# A Minibinder Against a DUF6292 Protein, Side Chain by Side Chain

Our starting design is a 63-residue minibinder that lays its first helix across the strands of its target, a DUF6292 domain-containing protein from Pseudonocardiaceae.

Target sequence: MELEQHEPTARGLRRYVRLVREAMGLSGDSSCVQLEPPVNAYLALEGRLSSFPALDVALTWDEENGWALAVEARCCDELLVLSYLDTDVLPPPRSVALFATSMLEGHVSRHPDPPRFRTAGSPDELPRLLAGYA

Starting design: PSQRFRRLRYLLRYVIRVYLAQLEKASPEDRERIIEKGLRDYREAIERYLNGDDEEFDDDYSN

Modelled complex:
């Protein structure tokens, strides 16, 4: 999607990410949204995975692959995706929070292959669904 | 590292990936424009962070 800062779809995405952040109990400093395609978001989590106790944990979202839980590699400042939430590109915020908290509680499910729900230029329902969050 | 710093790291990584992908596909005549924009966006992100001006703008909290 090509989005301008104040259009309904962009406002909807910011609100949607805020609802996910709030469902995780996280501060406003934890998240950001990028409007250049592929449109994406990041949410810094506070917990750690027992399998990777030294690595920070994050949620990422992008318009092609949806949400993923990842660890932040120290040596190259990269995100290593452990699992995609492969049910829906735009799940309810509480579903994203359950996915993340389940992983943080040790219920690790490894789905590292991107679901490829859509391409960034696809004419589909995502812009309308995001606008509904505005 | 703080959540705010981790947010900056994500943004900088994203800027690099976007502009490298554009350069890979660019014609020779577009390369300098893409480089200049990428450097400007990278610098701006760091400057906003250092100045404490890197919050997500959300007008829903007006009052």
């Amino acid at each position: 999607m090509e989005l301008e800062q104040h259009e309904p779809t962009a406002r909807g995405l910011r609100r949607y990410v805020r609802l996910v952040r709030e469902a995780m109990g996280l501060s406003g400093d934890s998240s950001c949204v990028q409007l250049e395609p592929p449109v994406n978001a990041y949410l810094a989590l506070e917990g750690r995975l027992s399998s990777f106790p030294a690595l920070d944990v994050a949620l990422t979202w992008d318009e092609e692959n949806g949400w993923a839980l990842a660890v932040e590699a120290r040596c190259c400042d990269e995100l290593l995706v452990l699992s995609y939430l492969d049910t829906d590109v735009l799940p309810p915020p509480r579903s994203v929070a359950l996915f993340a908290t389940s992983m943080l509680e040790g219920h690790v499910s490894r789905h590292p292959d991107p679901p490829r729900f859509r391409t960034a230029g696809s004419p589909d329902e995502l812009p309308r669904l995001l606008a509904g969050y505005a | 590292p703080s959540q705010r710093f981790r947010r900056l790291r994500y943004l900088l990584r994203y800027v690099i990936r976007v502009y490298l992908a554009q350069l890979e596909k660019a014609s020779p005549e577009d390369r300098e424009r893409i480089i200049e924009k990428g450097l400007r966006d990278y610098r701006e992100a760091i400057e906003r962070y250092l100045n404490g001006d890197d919050e997500e703008f959300d007008d829903d909290y007006s009052n």

No experiment stands behind these structures or binding outcomes; all are predictions.

Let's walk along that helix. The binder's Gln3 hydrogen-bonds to the backbone of target Ala44, while its Arg6, Arg7 and Arg9 form salt bridges among the target's Asp29, Asp56, Glu72 and Asp77. Binder Tyr10 rests against target Cys32, Tyr42 and Leu79, and a turn later binder Tyr14 lies over target Gln34, Glu36 and Asn40. From the binder's acidic tail loop, Glu56 reaches the backbone of target Val33.

Each step changes the best design so far, which we call the parent sequence.

## The helix along the target's strands

We begin with Leu11→Gln/Gln22→Lys, which comes out ahead in the prediction and becomes the parent sequence. Position 11 moves from target Gln34 to Cys32, and position 22, previously without a lasting partner, gains a salt bridge to target Glu36. Added positive charge plausibly suits this acidic surface, but we cannot divide the credit between the changes.

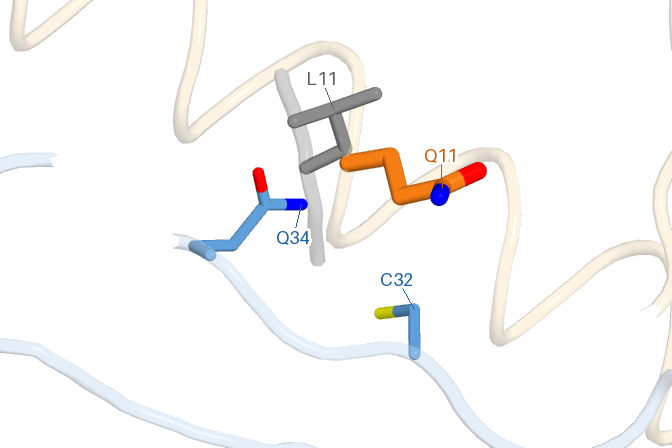
Leu11→Gln, with the old side chain in gray, the new one in orange, and target Cys32 and Gln34 in blue. Dashes in these pictures mark polar contacts in a single prediction; the description keeps to bonds found in a majority of the models.

Next, Gln11→Tyr/Arg13→Lys comes out about level in the prediction, so the parent sequence stays. The tyrosine leans on target Gln34 instead of Cys32. The lysine keeps the arginine's hydrogen bond to the backbone of target Cys76 and also reaches that of Asp77. Contacts are rearranged with no evident net benefit.

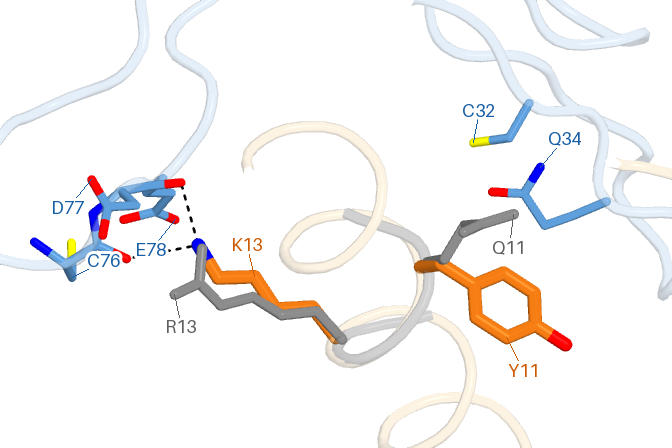
Gln11→Tyr/Arg13→Lys beside target Cys32, Gln34, Cys76 and Asp77.

Tyr14→Asn is predicted to bind more tightly, and we carry it forward. The tyrosine covered target Gln34, Glu36 and Asn40 and bonded to the Glu36 backbone; the much smaller asparagine hydrogen-bonds to Gln34 and Asn40. An amide can both donate and accept hydrogen bonds, so it may match these target amides better than a bulky ring does.

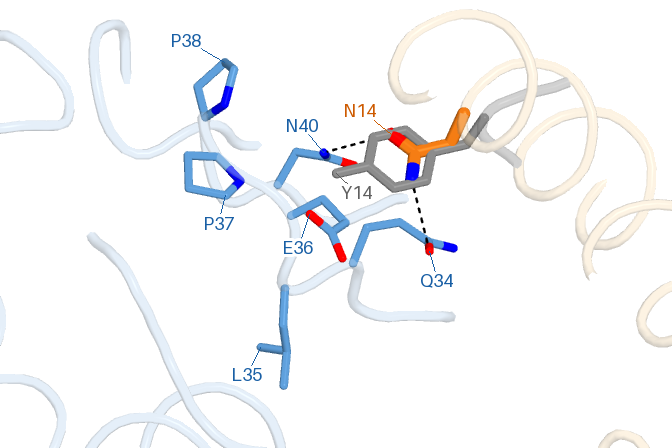
Tyr14→Asn among target Gln34, Glu36 and Asn40.

With Arg7→Pro/Val18→Tyr, the design comes out far behind in the prediction. Arg7 had hydrogen bonds to the backbone of target Gly28 and Ser31 and a salt bridge to Asp29, and proline offers only surface contact in their place. Tyr18 extends from target Glu36 to Pro37, the binder settles differently, and its Tyr10 loses the bond to target Asn40. Proline, which also strains helices, is the likelier culprit.

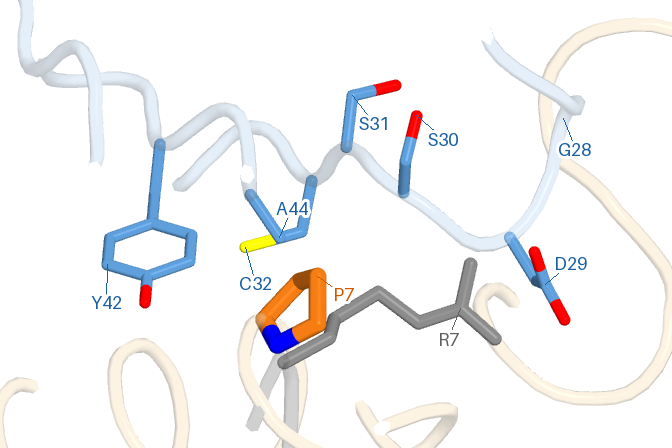
Arg7→Pro near target Gly28, Asp29, Ser31 and Tyr42.

## The tail loop and the edges of the interface

Asp58→Glu leaves predicted binding about where it was and is not kept. Neither acid holds on to the target in this setting, so the extra length has nothing obvious to offer.

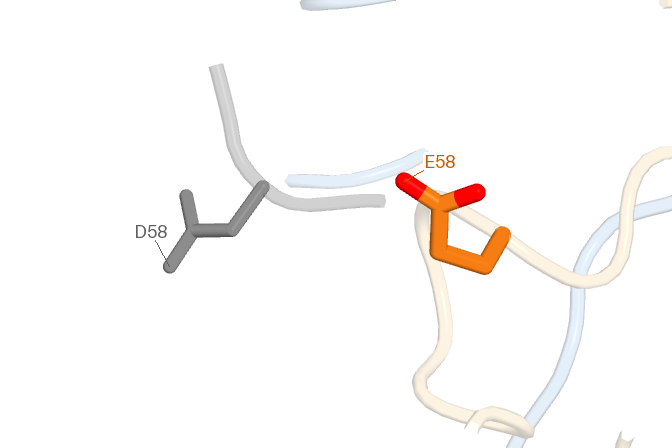
Asp58→Glu, with the old binder laid onto the new pose and no target residue near enough to draw.

Glu24→Arg/Asp58→Glu also draws level with the parent sequence in the prediction and is set aside. Neither position engages the target before or after. Even a charge reversal toward positive seems to bring little when it has no partner.

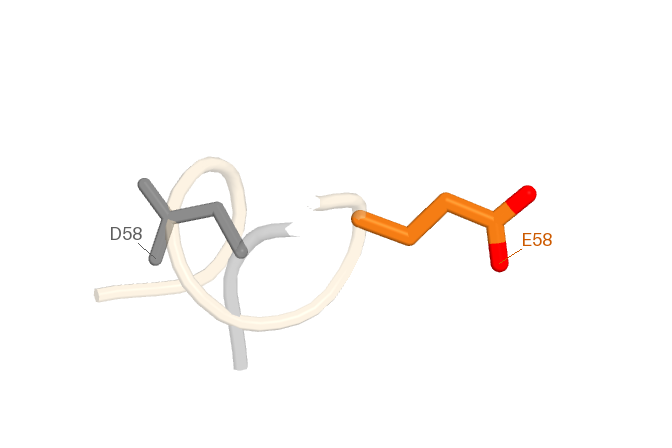
Asp58→Glu, with no target residue close enough to appear.

Now take Arg17→Met/Asp59→His, which is predicted to bind more weakly. In the parent sequence, Arg17 donates hydrogen bonds to the backbone of target Glu36 and Pro37, something methionine's side chain cannot do. Position 59 stays unengaged, but nearby binder Glu56 lets go of target Cys32 and Val33. Either loss could contribute.

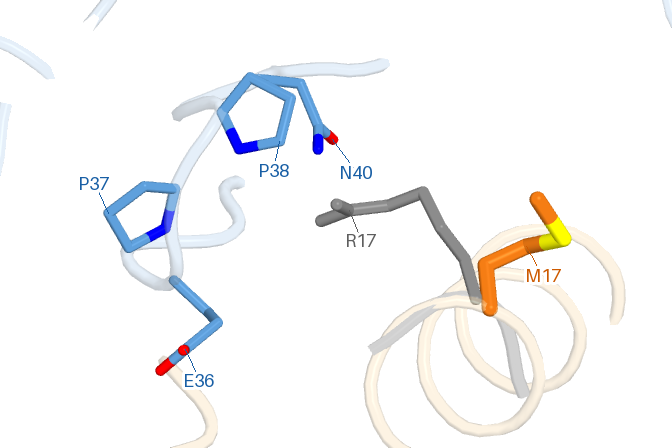
Arg17→Met beside target Glu36, Pro37, Pro38 and Asn40.

For Glu56→Asp, the prediction is essentially a tie, and the parent sequence stands. The shorter acid keeps the contact with target Cys32 and the bond to the Val33 backbone, and adds a salt bridge to target Arg14. A new salt bridge need not be a gain, perhaps because both charges give up favorable contact with water to form it.

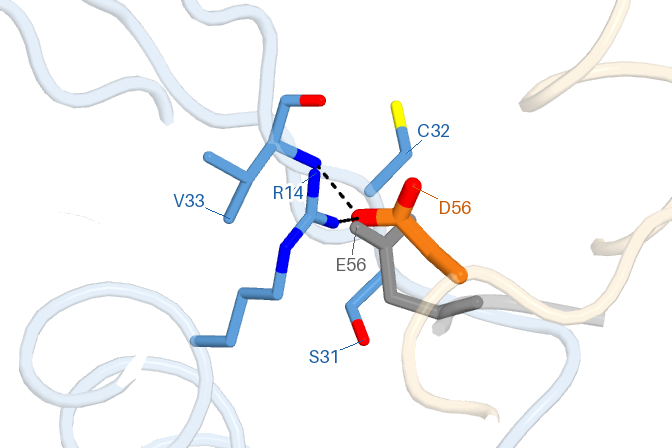
Glu56→Asp with target Arg14, Cys32 and Val33.

Gln3→Lys is predicted to bind about as tightly as the parent sequence, so glutamine stays. Lysine trades the hydrogen bond to the backbone of target Ala44 for a salt bridge to Glu46 and contact with Leu26. Meanwhile binder Arg7 loses its bridge to target Asp29, and the gains and losses may simply cancel.

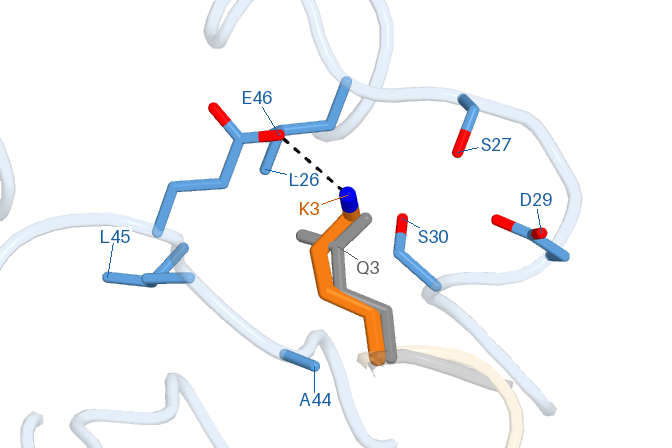
Gln3→Lys among target Leu26, Ser30, Ala44 and Glu46.

The step Arg13→Pro/Asp59→Tyr/Asp60→Pro comes out far behind in the prediction. Position 13 only grazes target Asp77 with either residue, and Tyr59 just brushes target Gln5 and Val33. Position 60 exchanges a salt bridge to target Arg18 for contact with Leu35. That lost bridge may matter, but so may a proline in mid-helix, where it breaks the backbone's hydrogen bonding.

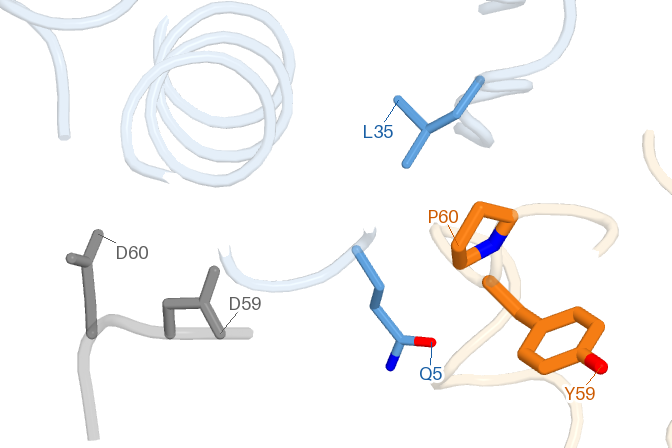
Asp59→Tyr/Asp60→Pro near target Gln5 and Leu35, with the old binder laid onto the new pose.

Gln3→Tyr/Arg17→Tyr/Asp60→Leu is predicted to bind far more weakly. Tyr3 hydrogen-bonds to target Glu46 instead of the Ala44 backbone. Tyr17 gives up the bonds to target Glu36 and Pro37, and Leu60 cannot pair with target Arg18. Polar links disappear at widely separated sites, and their combined loss may explain the drop.

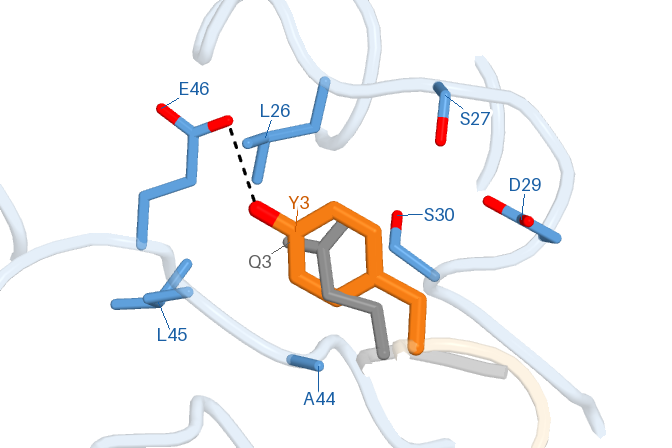
Gln3→Tyr beside target Asp29, Ser30, Ala44 and Glu46.

## The charged side chains of helix and tail

Arg4→Lys/Arg13→Asp/Glu56→Lys comes out behind in the prediction. Lys4 rests against target Asp29 much as the arginine did. Asp13, however, puts a negative charge beside target Asp77, and Lys56 abandons target Cys32 and Val33. The charge reversals look more costly than the conservative swap, though none is tested alone.

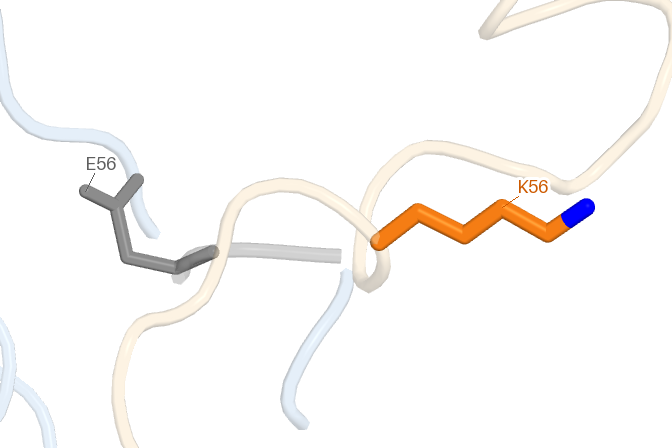
Glu56→Lys, with the old binder laid onto the new pose and no target residue within drawing range.

With Arg9→Pro/Asp60→Gln, the binder is predicted to bind far more weakly. It cannot be placed reliably on the target, so we have no new contacts to read. In the parent sequence, Arg9 bridges to target Glu72 and Asp77, and Asp60 to target Arg18. Removing those charges while putting proline into the helix plausibly undermines both attraction and shape.

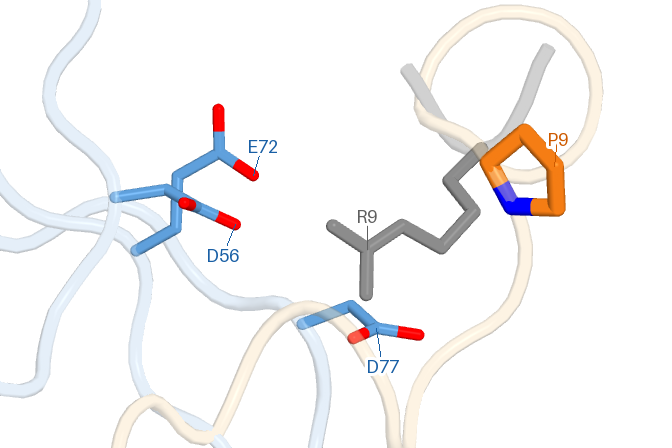
Arg9→Pro near target Asp56, Glu72 and Asp77, with the variant laid onto the earlier design's pose.

Arg9→Lys/Arg17→Lys/Val18→Ile comes out behind the parent sequence in the prediction. Lys9 keeps the bridge to target Asp77 but loses Glu72, and Lys17 no longer holds the target backbone at Glu36 and Pro37. Ile18 adds contact with target Gln34, while binder Asn14 stops resting against it. Charge is unchanged, which suggests that arginine's broad, flat head makes links here that lysine's amine cannot match.

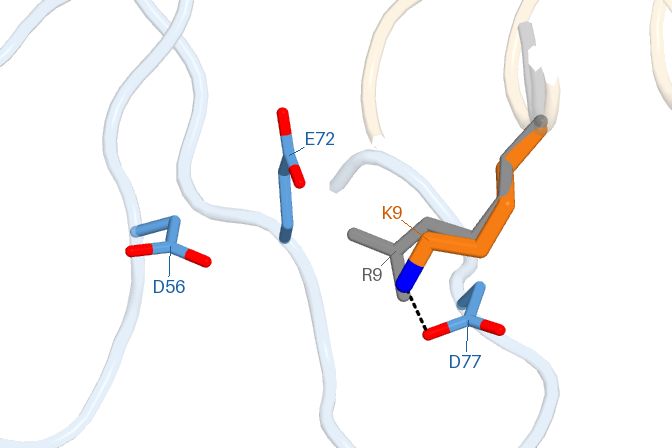
Arg9→Lys facing target Asp56, Glu72 and Asp77.

Next comes Arg7→Trp/Phe57→His/Asp59→Glu, which lands far behind in the prediction. Tryptophan lies against target Ser31, Cys32 and Tyr42 and bonds to the Asp29 backbone, but lacks the arginine's bonds to Gly28 and Ser31 and its salt bridge. His57 loses the phenylalanine's hold on target Arg14, and position 59 remains free. The binder also moves, drawing its Tyr10 off target Cys32 and Ala41, so the damage may reach beyond the changed sites.

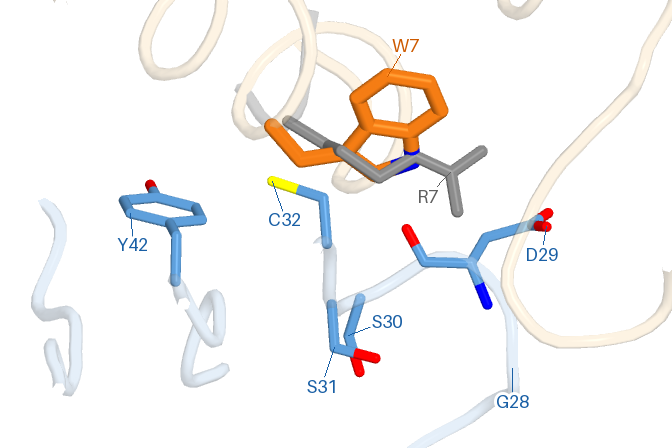
Arg7→Trp among target Asp29, Ser31, Cys32 and Tyr42.

Arg7→Gly/Glu56→Asp/Asp59→Asn is likewise predicted to bind far more weakly. Glycine hardly reaches target Cys32 and Tyr42, neither changed tail residue engages the target, and the binder again sits differently. Since Glu56→Asp alone is neutral and position 59 had no contact to lose, suspicion falls on glycine, which removes the arginine's bonds and tends to loosen a helix.

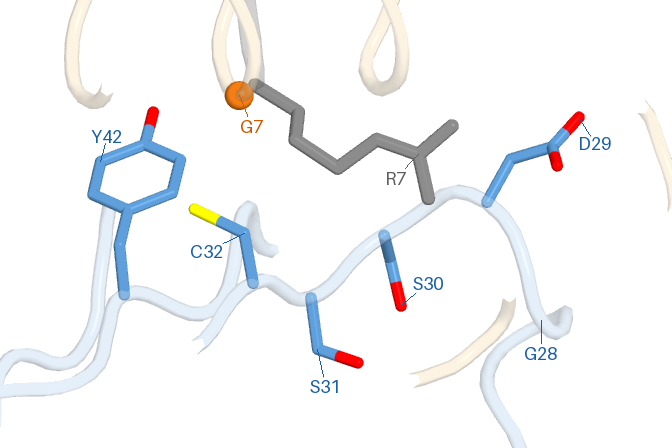
Arg7→Gly near target Gly28, Asp29, Cys32 and Tyr42.

Tyr19→Leu/Asp58→Glu/Asp59→Ile comes out ahead in the prediction and becomes the parent sequence. None of these positions had a lasting partner before. Now Glu58 lies against target Val33 and forms a salt bridge to target Arg14, Ile59 skims target Gln5, and Leu19 stays off the interface. Binder Arg7 also trades its bridge to target Asp29 for a bond to that residue's backbone. Because Asp58→Glu alone is neutral, its companions appear to matter, perhaps by repositioning the tail.

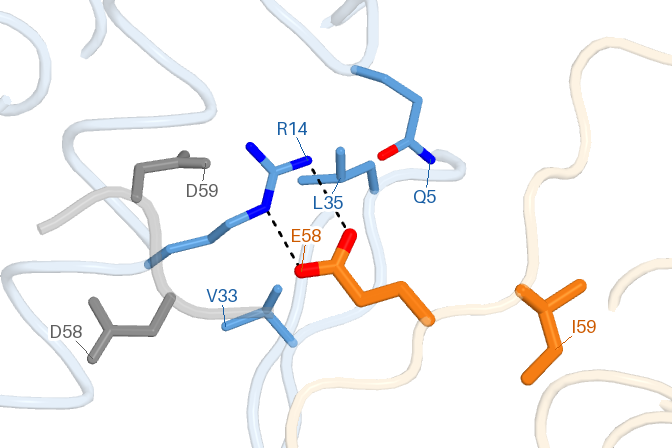
Asp58→Glu/Asp59→Ile near target Gln5, Arg14, Val33 and Leu35, with the old binder laid onto the new pose.

From there, Gln11→His/Arg17→Pro/Ile59→Val is predicted to bind far more weakly. His11 leaves target Cys32 to hydrogen-bond with Gln34, and position 59 swaps a faint touch on target Gln5 for one on Val33. Pro17 loses the bonds to the backbone of target Glu36 and Pro37 and probably distorts the helix, making it the leading suspect.

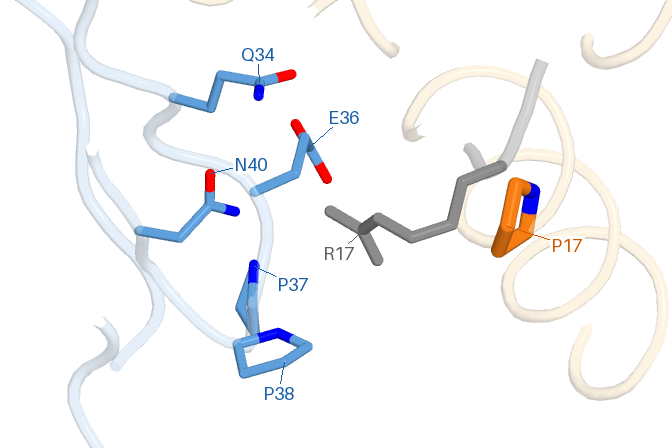
Arg17→Pro beside target Gln34, Glu36, Pro37 and Asn40.

Arg7→Tyr/Arg13→Leu comes out far behind in the prediction. Tyrosine loses the arginine's bond to the backbone of target Asp29, yet bonds to that of Ser30 and Ala44 and makes broad contact nearby. Leu13 loses a hydrogen bond to the backbone of target Asp77, and binder Glu55 ends up near the like charge of target Asp29. Extensive contact apparently cannot make up for removing these arginines from an acidic surface.

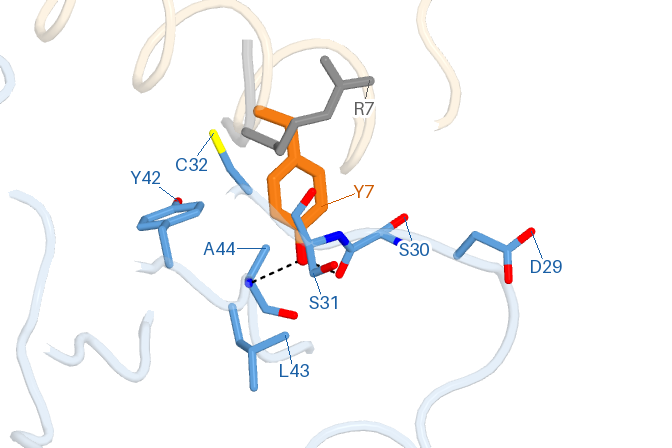
Arg7→Tyr among target Asp29, Ser30, Tyr42 and Ala44.

## The whole interface

The best design overall carries Leu11→Gln/Tyr14→Asn/Tyr19→Leu/Gln22→Lys/Asp58→Glu/Asp59→Ile. It is predicted to bind far more tightly than the starting design, with a confidently modelled interface.

Final design: PSQRFRRLRYQLRNVIRVLLAKLEKASPEDRERIIEKGLRDYREAIERYLNGDDEEFEIDYSN

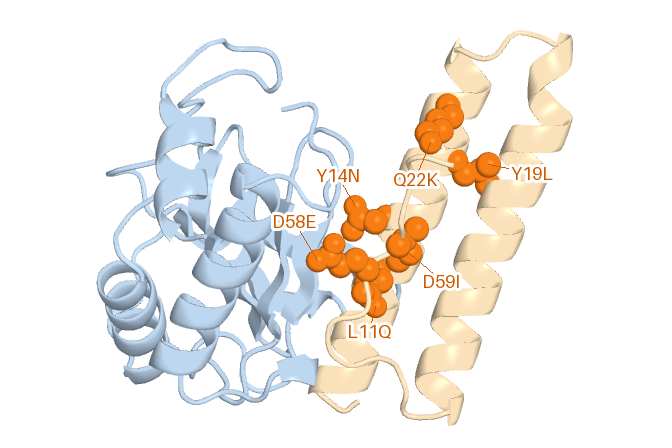
The final complex, with the target in pale blue, the binder in pale orange, and side chains that differ from the start as orange spheres.

So what does this target want? The predictions favor an unbroken, arginine-rich helix. Binder Arg6 and Arg9 meet the target's acidic patch of Asp56, Glu72 and Asp77, while binder Arg7, Arg13 and Arg17 donate hydrogen bonds to the target's backbone. At the center, binder Tyr10 sits on target Cys32, Tyr42 and Leu79. Arg6 and Tyr10 are never varied, so their importance is inferred from contacts alone.

At binder position 14, beside target Gln34, the predictions prefer a small amide to tyrosine, the only gain traced to a single change. Binder position 3 accepts glutamine or lysine, and position 11 appears fairly tolerant. In the tail, an acid that reaches target Arg14 belongs to the favored design, though such a bridge is no guarantee of a gain.

The predictions disfavor proline in the binding helix and every variant that replaces binder Arg7, Arg9 or Arg17, even with lysine at positions 9 and 17. They also disfavor a variant that puts an acid beside target Asp77. Those changes always arrive with others, so the case against each remains an inference.